# Editing a minibinder against an Eggerthellaceae helix-turn-helix protein

The target is a helix-turn-helix domain-containing protein from Eggerthellaceae; the sequence here may be just one domain of it.

Target sequence: MITLDAYKTQLGLNILRHRERTGMSLREFGLMAGVHPNQVTRIEHGRANPSLQTLYRIADALGVDICDLLPKGEHSARRDSGQEPNPFHYFL

Starting minibinder, 88 residues: SEFIGLLLSVARGAMRSQGKTEAEAEAFAEEMRPTVERVVAKAEKGATSGEEQEEAAEELNEVSKRLYRMAQAGASAEELKRFLESVA

Predicted structure:
Amino acid sequence: MITLDAYKTQLGLNILRHRERTGMSLREFGLMAGVHPNQVTRIEHGRANPSLQTLYRIADALGVDICDLLPKGEHSARRDSGQEPNPFHYFL
Amino acid sequence: SEFIGLLLSVARGAMRSQGKTEAEAEAFAEEMRPTVERVVAKAEKGATSGEEQEEAAEELNEVSKRLYRMAQAGASAEELKRFLESVA
């Protein structure tokens, strides 16, 4: 299990990598997402606690699910060969 | 308006992601420039108050996101052109 600081850092790196794939600057991405560029910067550097709304706007602008941005911990079990656990599957 | 640059950037990126050269992507962006300018001008027309400007920006957010999602889905140059013309 990772620390909160490590979680925020990895979340920020994931967002940065997706934004770089778009080829957009912070200013352009902020325009598209409706999120201030300064806020995007703080999130990418792991220095913010973004609201769910802010994360939703970022994921929507990137065209990905919010789950694609969230860090994967040891609990995700993608590191176990052949297993594909989804802990939320049980809440149907 | 910065939205003109954003929409043209999305259009260029779409062409490059489909294997077009930089020159071909720029040519498409320049072909789309008049349409993009009309889209932005239409959204910003008469928006003088801060609230009106924010509403215009929100509309252009949505246009930009839709164009980007179409590009991610592999939309052709013709499909992207038709979308932009439909909102111009």

The site spans two mostly helical stretches of the target, T22 to G34 and D60 to G63. It offers nonpolar side chains such as M24, L31, M32 and L62, along with charged R27, E28 and D60. All structures and binding effects described here, however plausible, are computed predictions and not measurements.

On the binder's helix 1, E2 forms a salt bridge with target R27, F3 rests on target L31, and L6 lies against target E28, L31 and M32. On helix 3, S64, K65 and Y68 meet target M32, K65 and R69 pair with target D60, and Q72 hydrogen-bonds to the backbone of target L62.

Each candidate is made from the parent, the best design so far.

## 1. L6I

Per the model, L6I in helix 1 probably impairs recognition of the target. The parent's leucine sits against target E28, L31 and M32, while the isoleucine candidate cannot be placed reliably. Isoleucine is equally large and nonpolar but branches next to the backbone, so shape likely matters here. L6 stays.

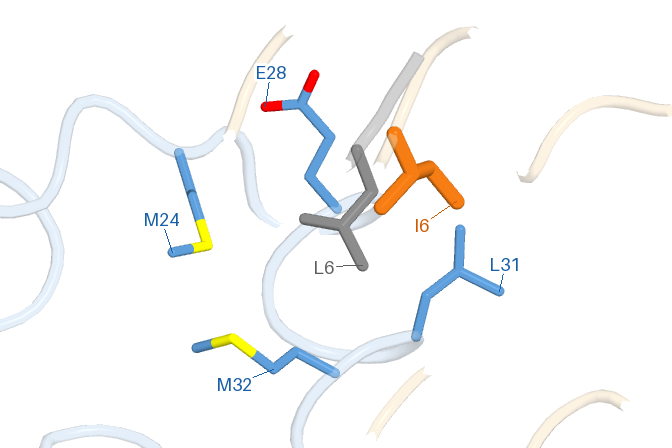
L6I laid onto the parent's pose, with the old side chain gray, the new one orange, and target M24, E28, L31 and M32 blue. Dashes in these pictures mark polar contacts in a single prediction; the description keeps to bonds found in a majority of the models.

## 2. Q18L

The model's output for Q18L is essentially unaltered binding. Neither glutamine nor leucine keeps a contact with the target from this helix 1 position, which may be why the change in polarity matters so little. The edit is not carried forward.

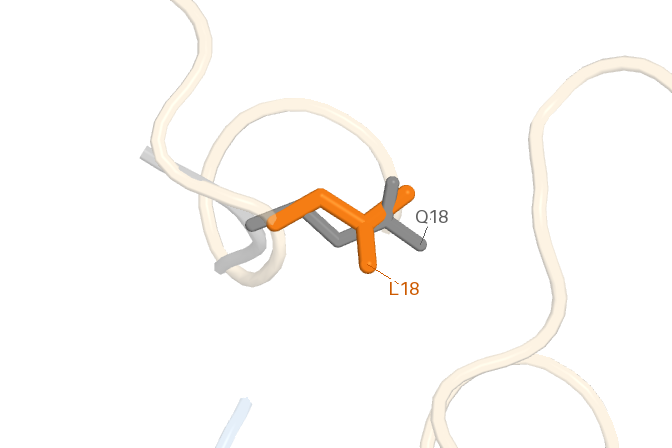
Q18L, with the parent laid onto the candidate's pose and no target residue near enough to draw.

## 3. Y68Q

For Y68Q in helix 3, the predicted binding call is improved relative to the parent. Tyrosine covers target T22, M24, M32 and L62; the smaller glutamine keeps only T22. Elsewhere, binder N61 gains a hydrogen bond to the backbone of target L31, and binder K65 loses touch with target A61.

Removing the ring may let the helix settle differently, but the contacts alone do not explain the gain. Y68Q joins the parent.

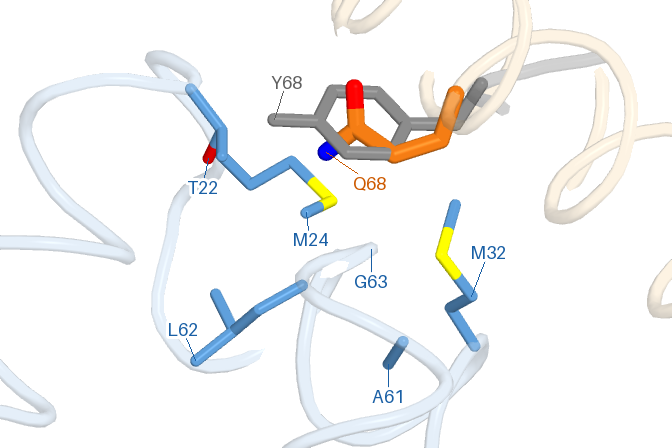
Y68Q beside target T22, M24, M32 and L62.

## 4. F3D

With F3D in helix 1, the modelled complex seems far more loosely bound. Phenylalanine lies on target L31, and with aspartate no dependable pose emerges. A short, charged side chain is presumably a poor substitute for a ring covering exposed leucine. The parent keeps F3.

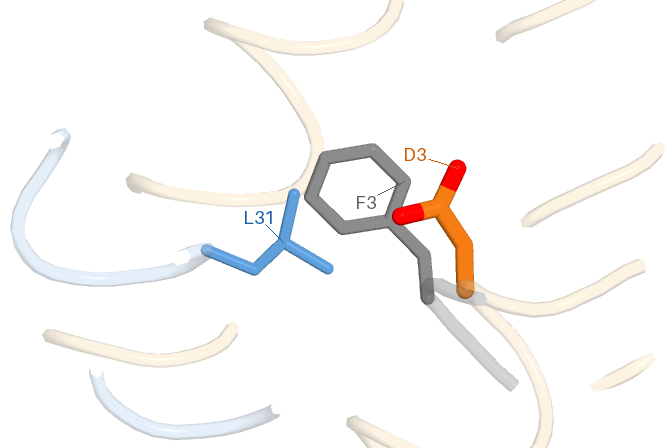
F3D laid onto the parent's pose, next to target L31.

## 5. K65F

With K65F installed in helix 3, the candidate is expected to prove a far inferior binder. Lysine both leans on target M32 and forms a salt bridge with target D60. The candidate's placement is uncertain, but phenylalanine cannot supply that charge, and its rigid ring may also fit badly. K65 stays.

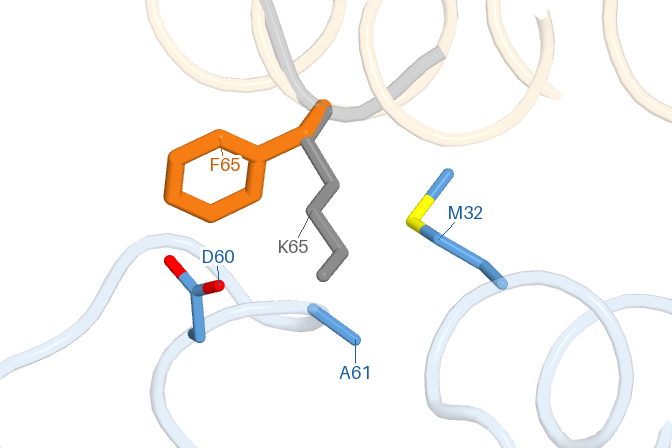
K65F laid onto the parent's pose, with target M32, D60 and A61.

## 6. E2Y

Within the binder, the E2Y edit sharply decreases predicted affinity. In the current parent, E2 at the start of helix 1 only grazes target L31, and the tyrosine candidate has no trustworthy pose.

So faint a contact does not explain so large a loss. Attraction to target R27, its partner in the starting design, may still contribute. E2 is retained.

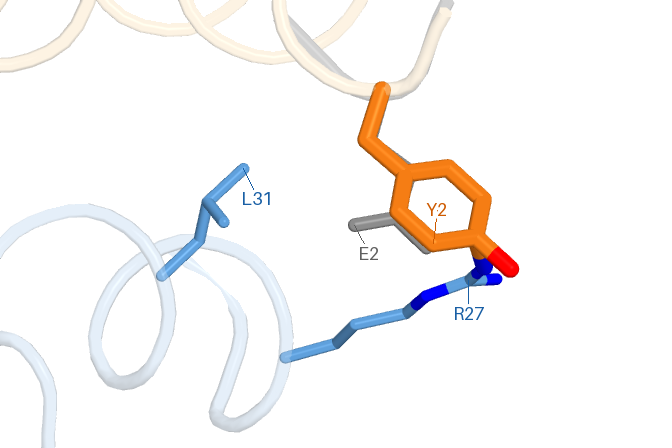
E2Y near target R27 and L31.

## 7. L6Y

Per the model, L6Y probably impairs recognition severely. Leucine nestles among target E28, L31 and M32, whereas the tyrosine candidate finds no convincing seat. Since both a larger ring and a same-sized isomer lose ground, this spot appears to select for leucine's shape. The parent is unchanged.

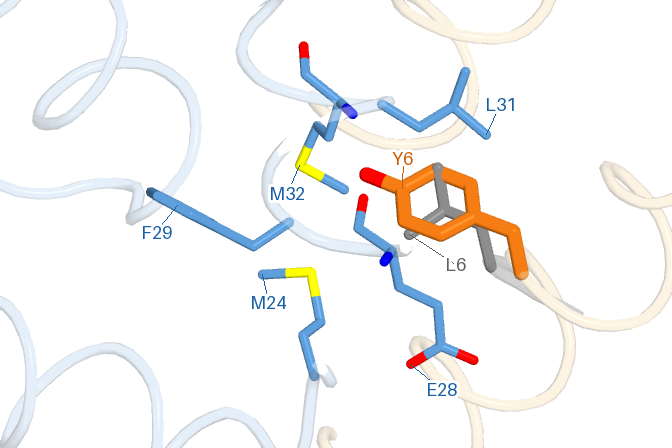
L6Y laid onto the parent's pose, among target M24, E28, F29, L31 and M32.

## 8. S9Y

The model's output for S9Y in helix 1 is greatly impaired binding. The parent's serine hydrogen-bonds to target E28; with tyrosine, the binder's position is unresolved. Tyrosine also has a hydroxyl, but carries it at the end of a bulky ring, probably too far out for this close approach. S9 stays.

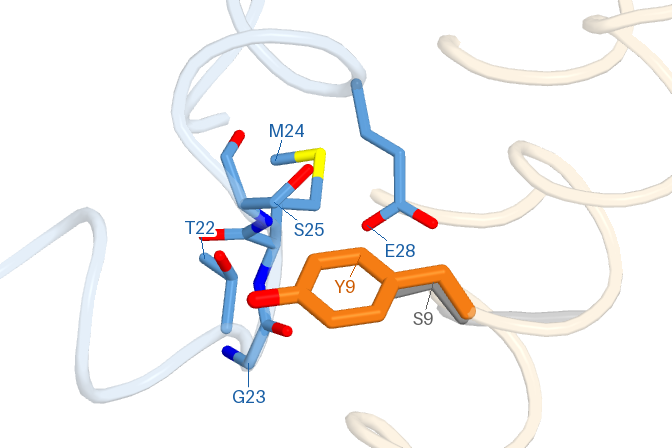
S9Y laid onto the parent's pose, with target T22 to S25 and E28.

## 9. K65Q

For K65Q, the computed binding call is much weakened relative to the parent. Lysine's contacts with target M32 and D60 give way to a complex with no reliable arrangement. Glutamine is flexible and polar, yet fares badly as phenylalanine does, which points to the lost salt bridge with D60 as a shared cause. K65 is kept.

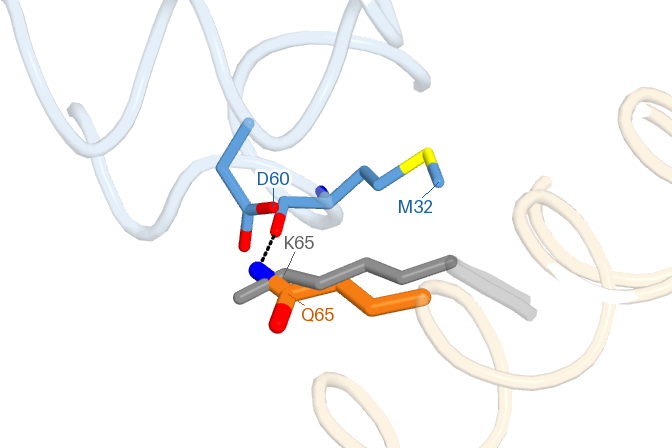
K65Q beside target M32 and D60.

## 10. V10I

With V10I in helix 1, the modelled complex seems more tightly bound. Valine only brushes target M24 and M32, while isoleucine, one carbon larger, settles against M32. Binder N61 also gains a hydrogen bond to the backbone of target M32, and binder Q68 now touches target L62 and bonds to its backbone.

The extra carbon plausibly fills a gap and helps seat helix 3. V10I is carried forward.

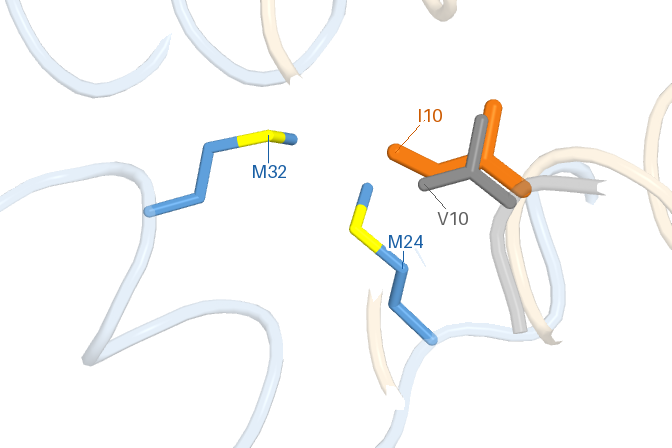
V10I beside target M24 and M32.

## 11. N61Y

With N61Y installed in helix 3, the candidate is predicted to be a much poorer binder. Asparagine lies against target M32 and hydrogen-bonds to its backbone. Tyrosine yields no credible pose, perhaps because its stiff ring cannot bring a donor to that backbone without crowding. The edit is dropped.

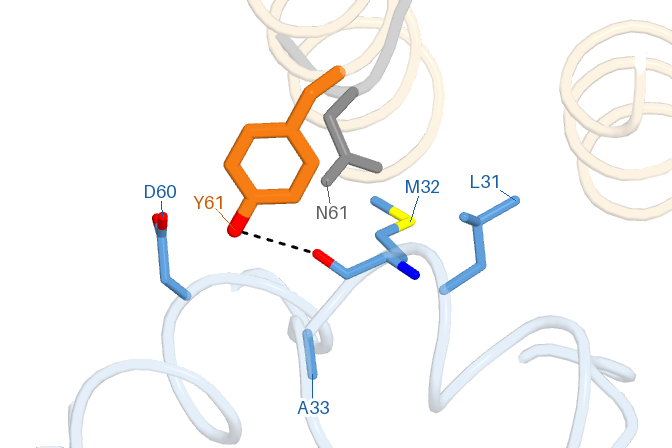
N61Y with target L31, M32, A33 and D60.

## 12. N61R

Within the binder, the N61R edit increases predicted affinity. The hydrogen bond moves from the backbone of target M32 to that of L31, and arginine stretches across target M32 and G34. Unlike tyrosine, it is flexible, which may let it aim its donors at the backbone despite its size.

The pose shifts too. Binder I10 trades target M32 for M24, binder K65 regains target A61, and binder Q68 lets go of target L62. Binder E62 approaches target D60, a potentially repulsive pairing. The gain likely reflects the balance of these changes, and N61R joins the parent.

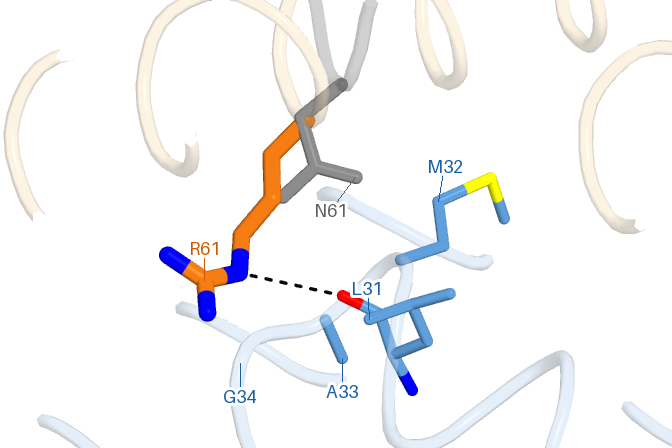
N61R with target L31, M32, A33 and G34.

## 13. E59R

Per the model, E59R in helix 3 probably leaves recognition intact. Neither side chain holds a lasting contact with the target, so the reversed charge seems to have nothing to act on. The parent keeps E59.

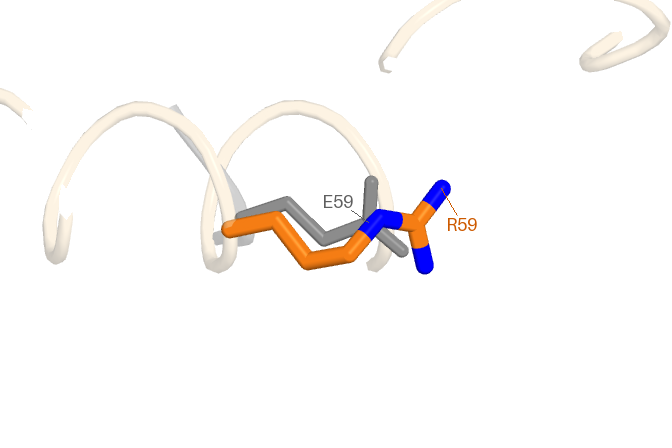
E59R, with no target residue close enough to show.

## 14. G13L

The model's output for G13L in helix 1 is improved binding. Glycine has no side chain and makes no stable contact, while leucine reaches G23 and M24 in a target loop. Covering that surface probably extends the nonpolar interface, and leucine also generally suits a helix better. G13L is carried forward.

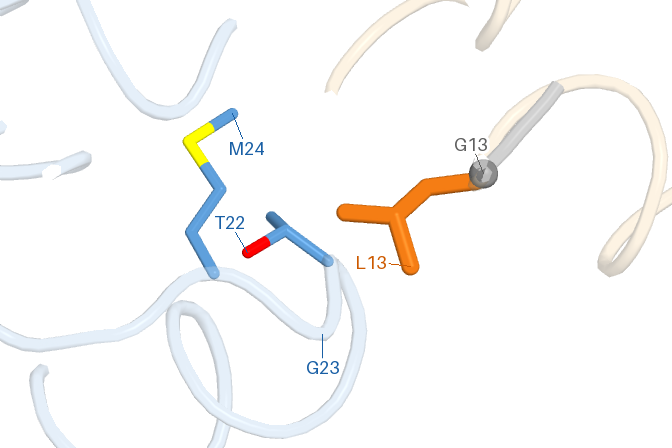
G13L facing target T22, G23 and M24.

## 15. L13Q

For L13Q, the predicted binding call is weakened relative to the parent. Glutamine gives up leucine's hold on target G23 and M24 and merely skims target T22. Binder Q68 also loses the contact with target M24 that it has in this parent. Glutamine is long enough, so its polar tip is the likelier mismatch. L13 stays.

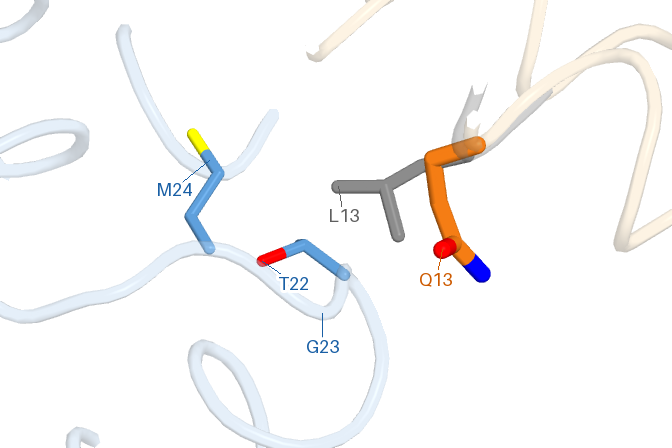
L13Q facing target T22, G23 and M24.

## 16. L13V

With L13V, the modelled complex seems more loosely bound. Valine is nonpolar but shorter, and only just reaches target T22 and G23, whereas leucine covers G23 and M24. Taken with glycine and glutamine, this suggests the position needs both reach and nonpolar character. The parent is unchanged.

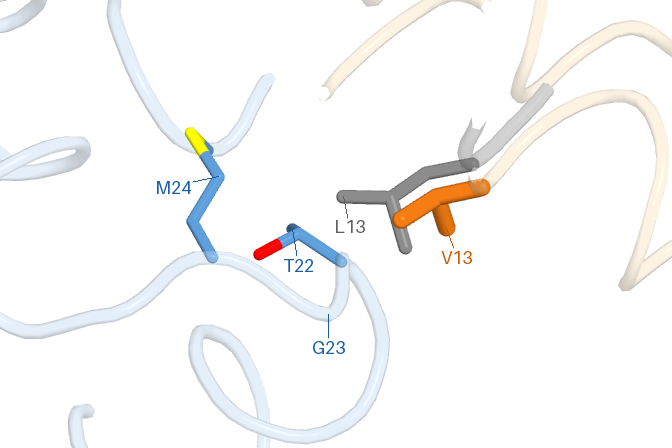
L13V facing target T22, G23 and M24.

## 17. Q72M

With Q72M installed in helix 3, the candidate is expected to prove a roughly equivalent binder. Methionine loses the hydrogen bond to the backbone of target L62 and lightly touches target T22 and L62, while binder Q68 comes off target M24. The lost bond may be worth little, or the faint new contacts may offset it. Q72 stays.

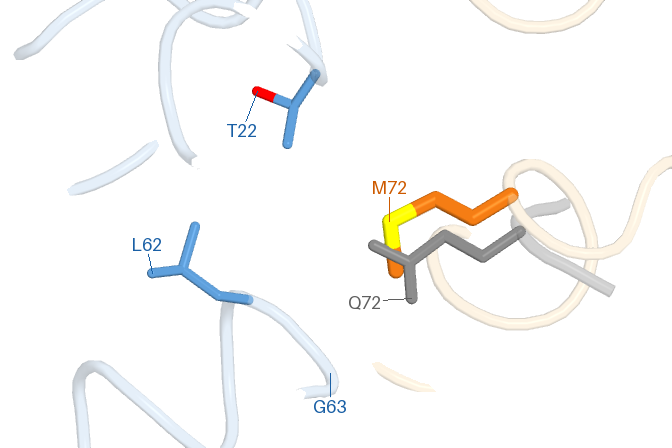
Q72M near target T22, L62 and G63.

## 18. S9H

Within the binder, the S9H edit decreases predicted affinity. Histidine keeps a hydrogen bond to target E28 and also presses against it, but binder L13 loses target M24. Target R57 gains a salt bridge with binder E58 while coming close to the like charge of binder R61.

As with tyrosine, a larger residue here may disturb the surrounding fit. The parent keeps S9.

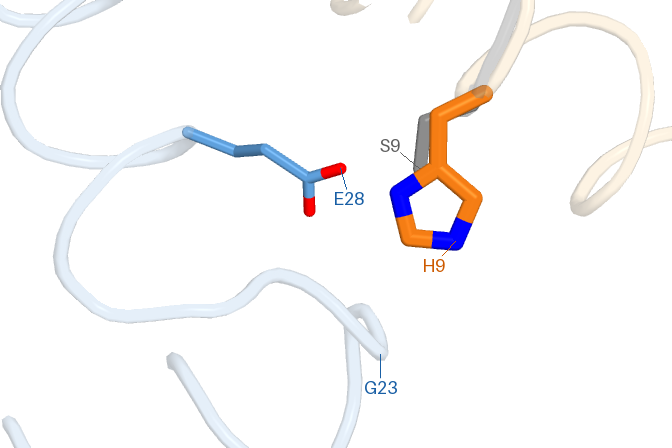
S9H beside target G23 and E28.

## The final design

The best design carries V10I, G13L, N61R and Y68Q. It is predicted to bind far better than the start, and its interface is modelled with confidence.

Final sequence: SEFIGLLLSIARLAMRSQGKTEAEAEAFAEEMRPTVERVVAKAEKGATSGEEQEEAAEELREVSKRLQRMAQAGASAEELKRFLESVA

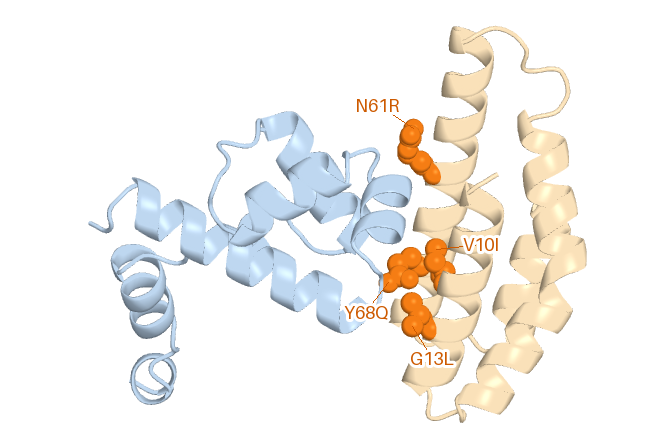
The final complex, with the target pale blue, the binder pale orange, and side chains that differ from the start as orange spheres.

## What this target wants from a binder

On binder helix 1, the predictions favor well-fitted nonpolar side chains: F3 on target L31, L6 against target L31 and M32, I10 on target M24, and L13 over target G23 and M24. Among them, position 9 does best as a small serine bonded to target E28.

On binder helix 3, they favor flexible side chains with polar or positive ends. R61 reaches the backbone of target L31, and Q68 lies on target M24 and M32. K65 pairs with target D60, as does R69, which is untested. Position 72 tolerates methionine, and the edits at 18 and 59, away from the interface, change little.

The predictions disfavor aromatic replacements at binder positions 2, 6, 9, 61 and 65, isoleucine at 6, aspartate at 3, loss of the positive charge at 65, and a shorter or polar residue in place of L13.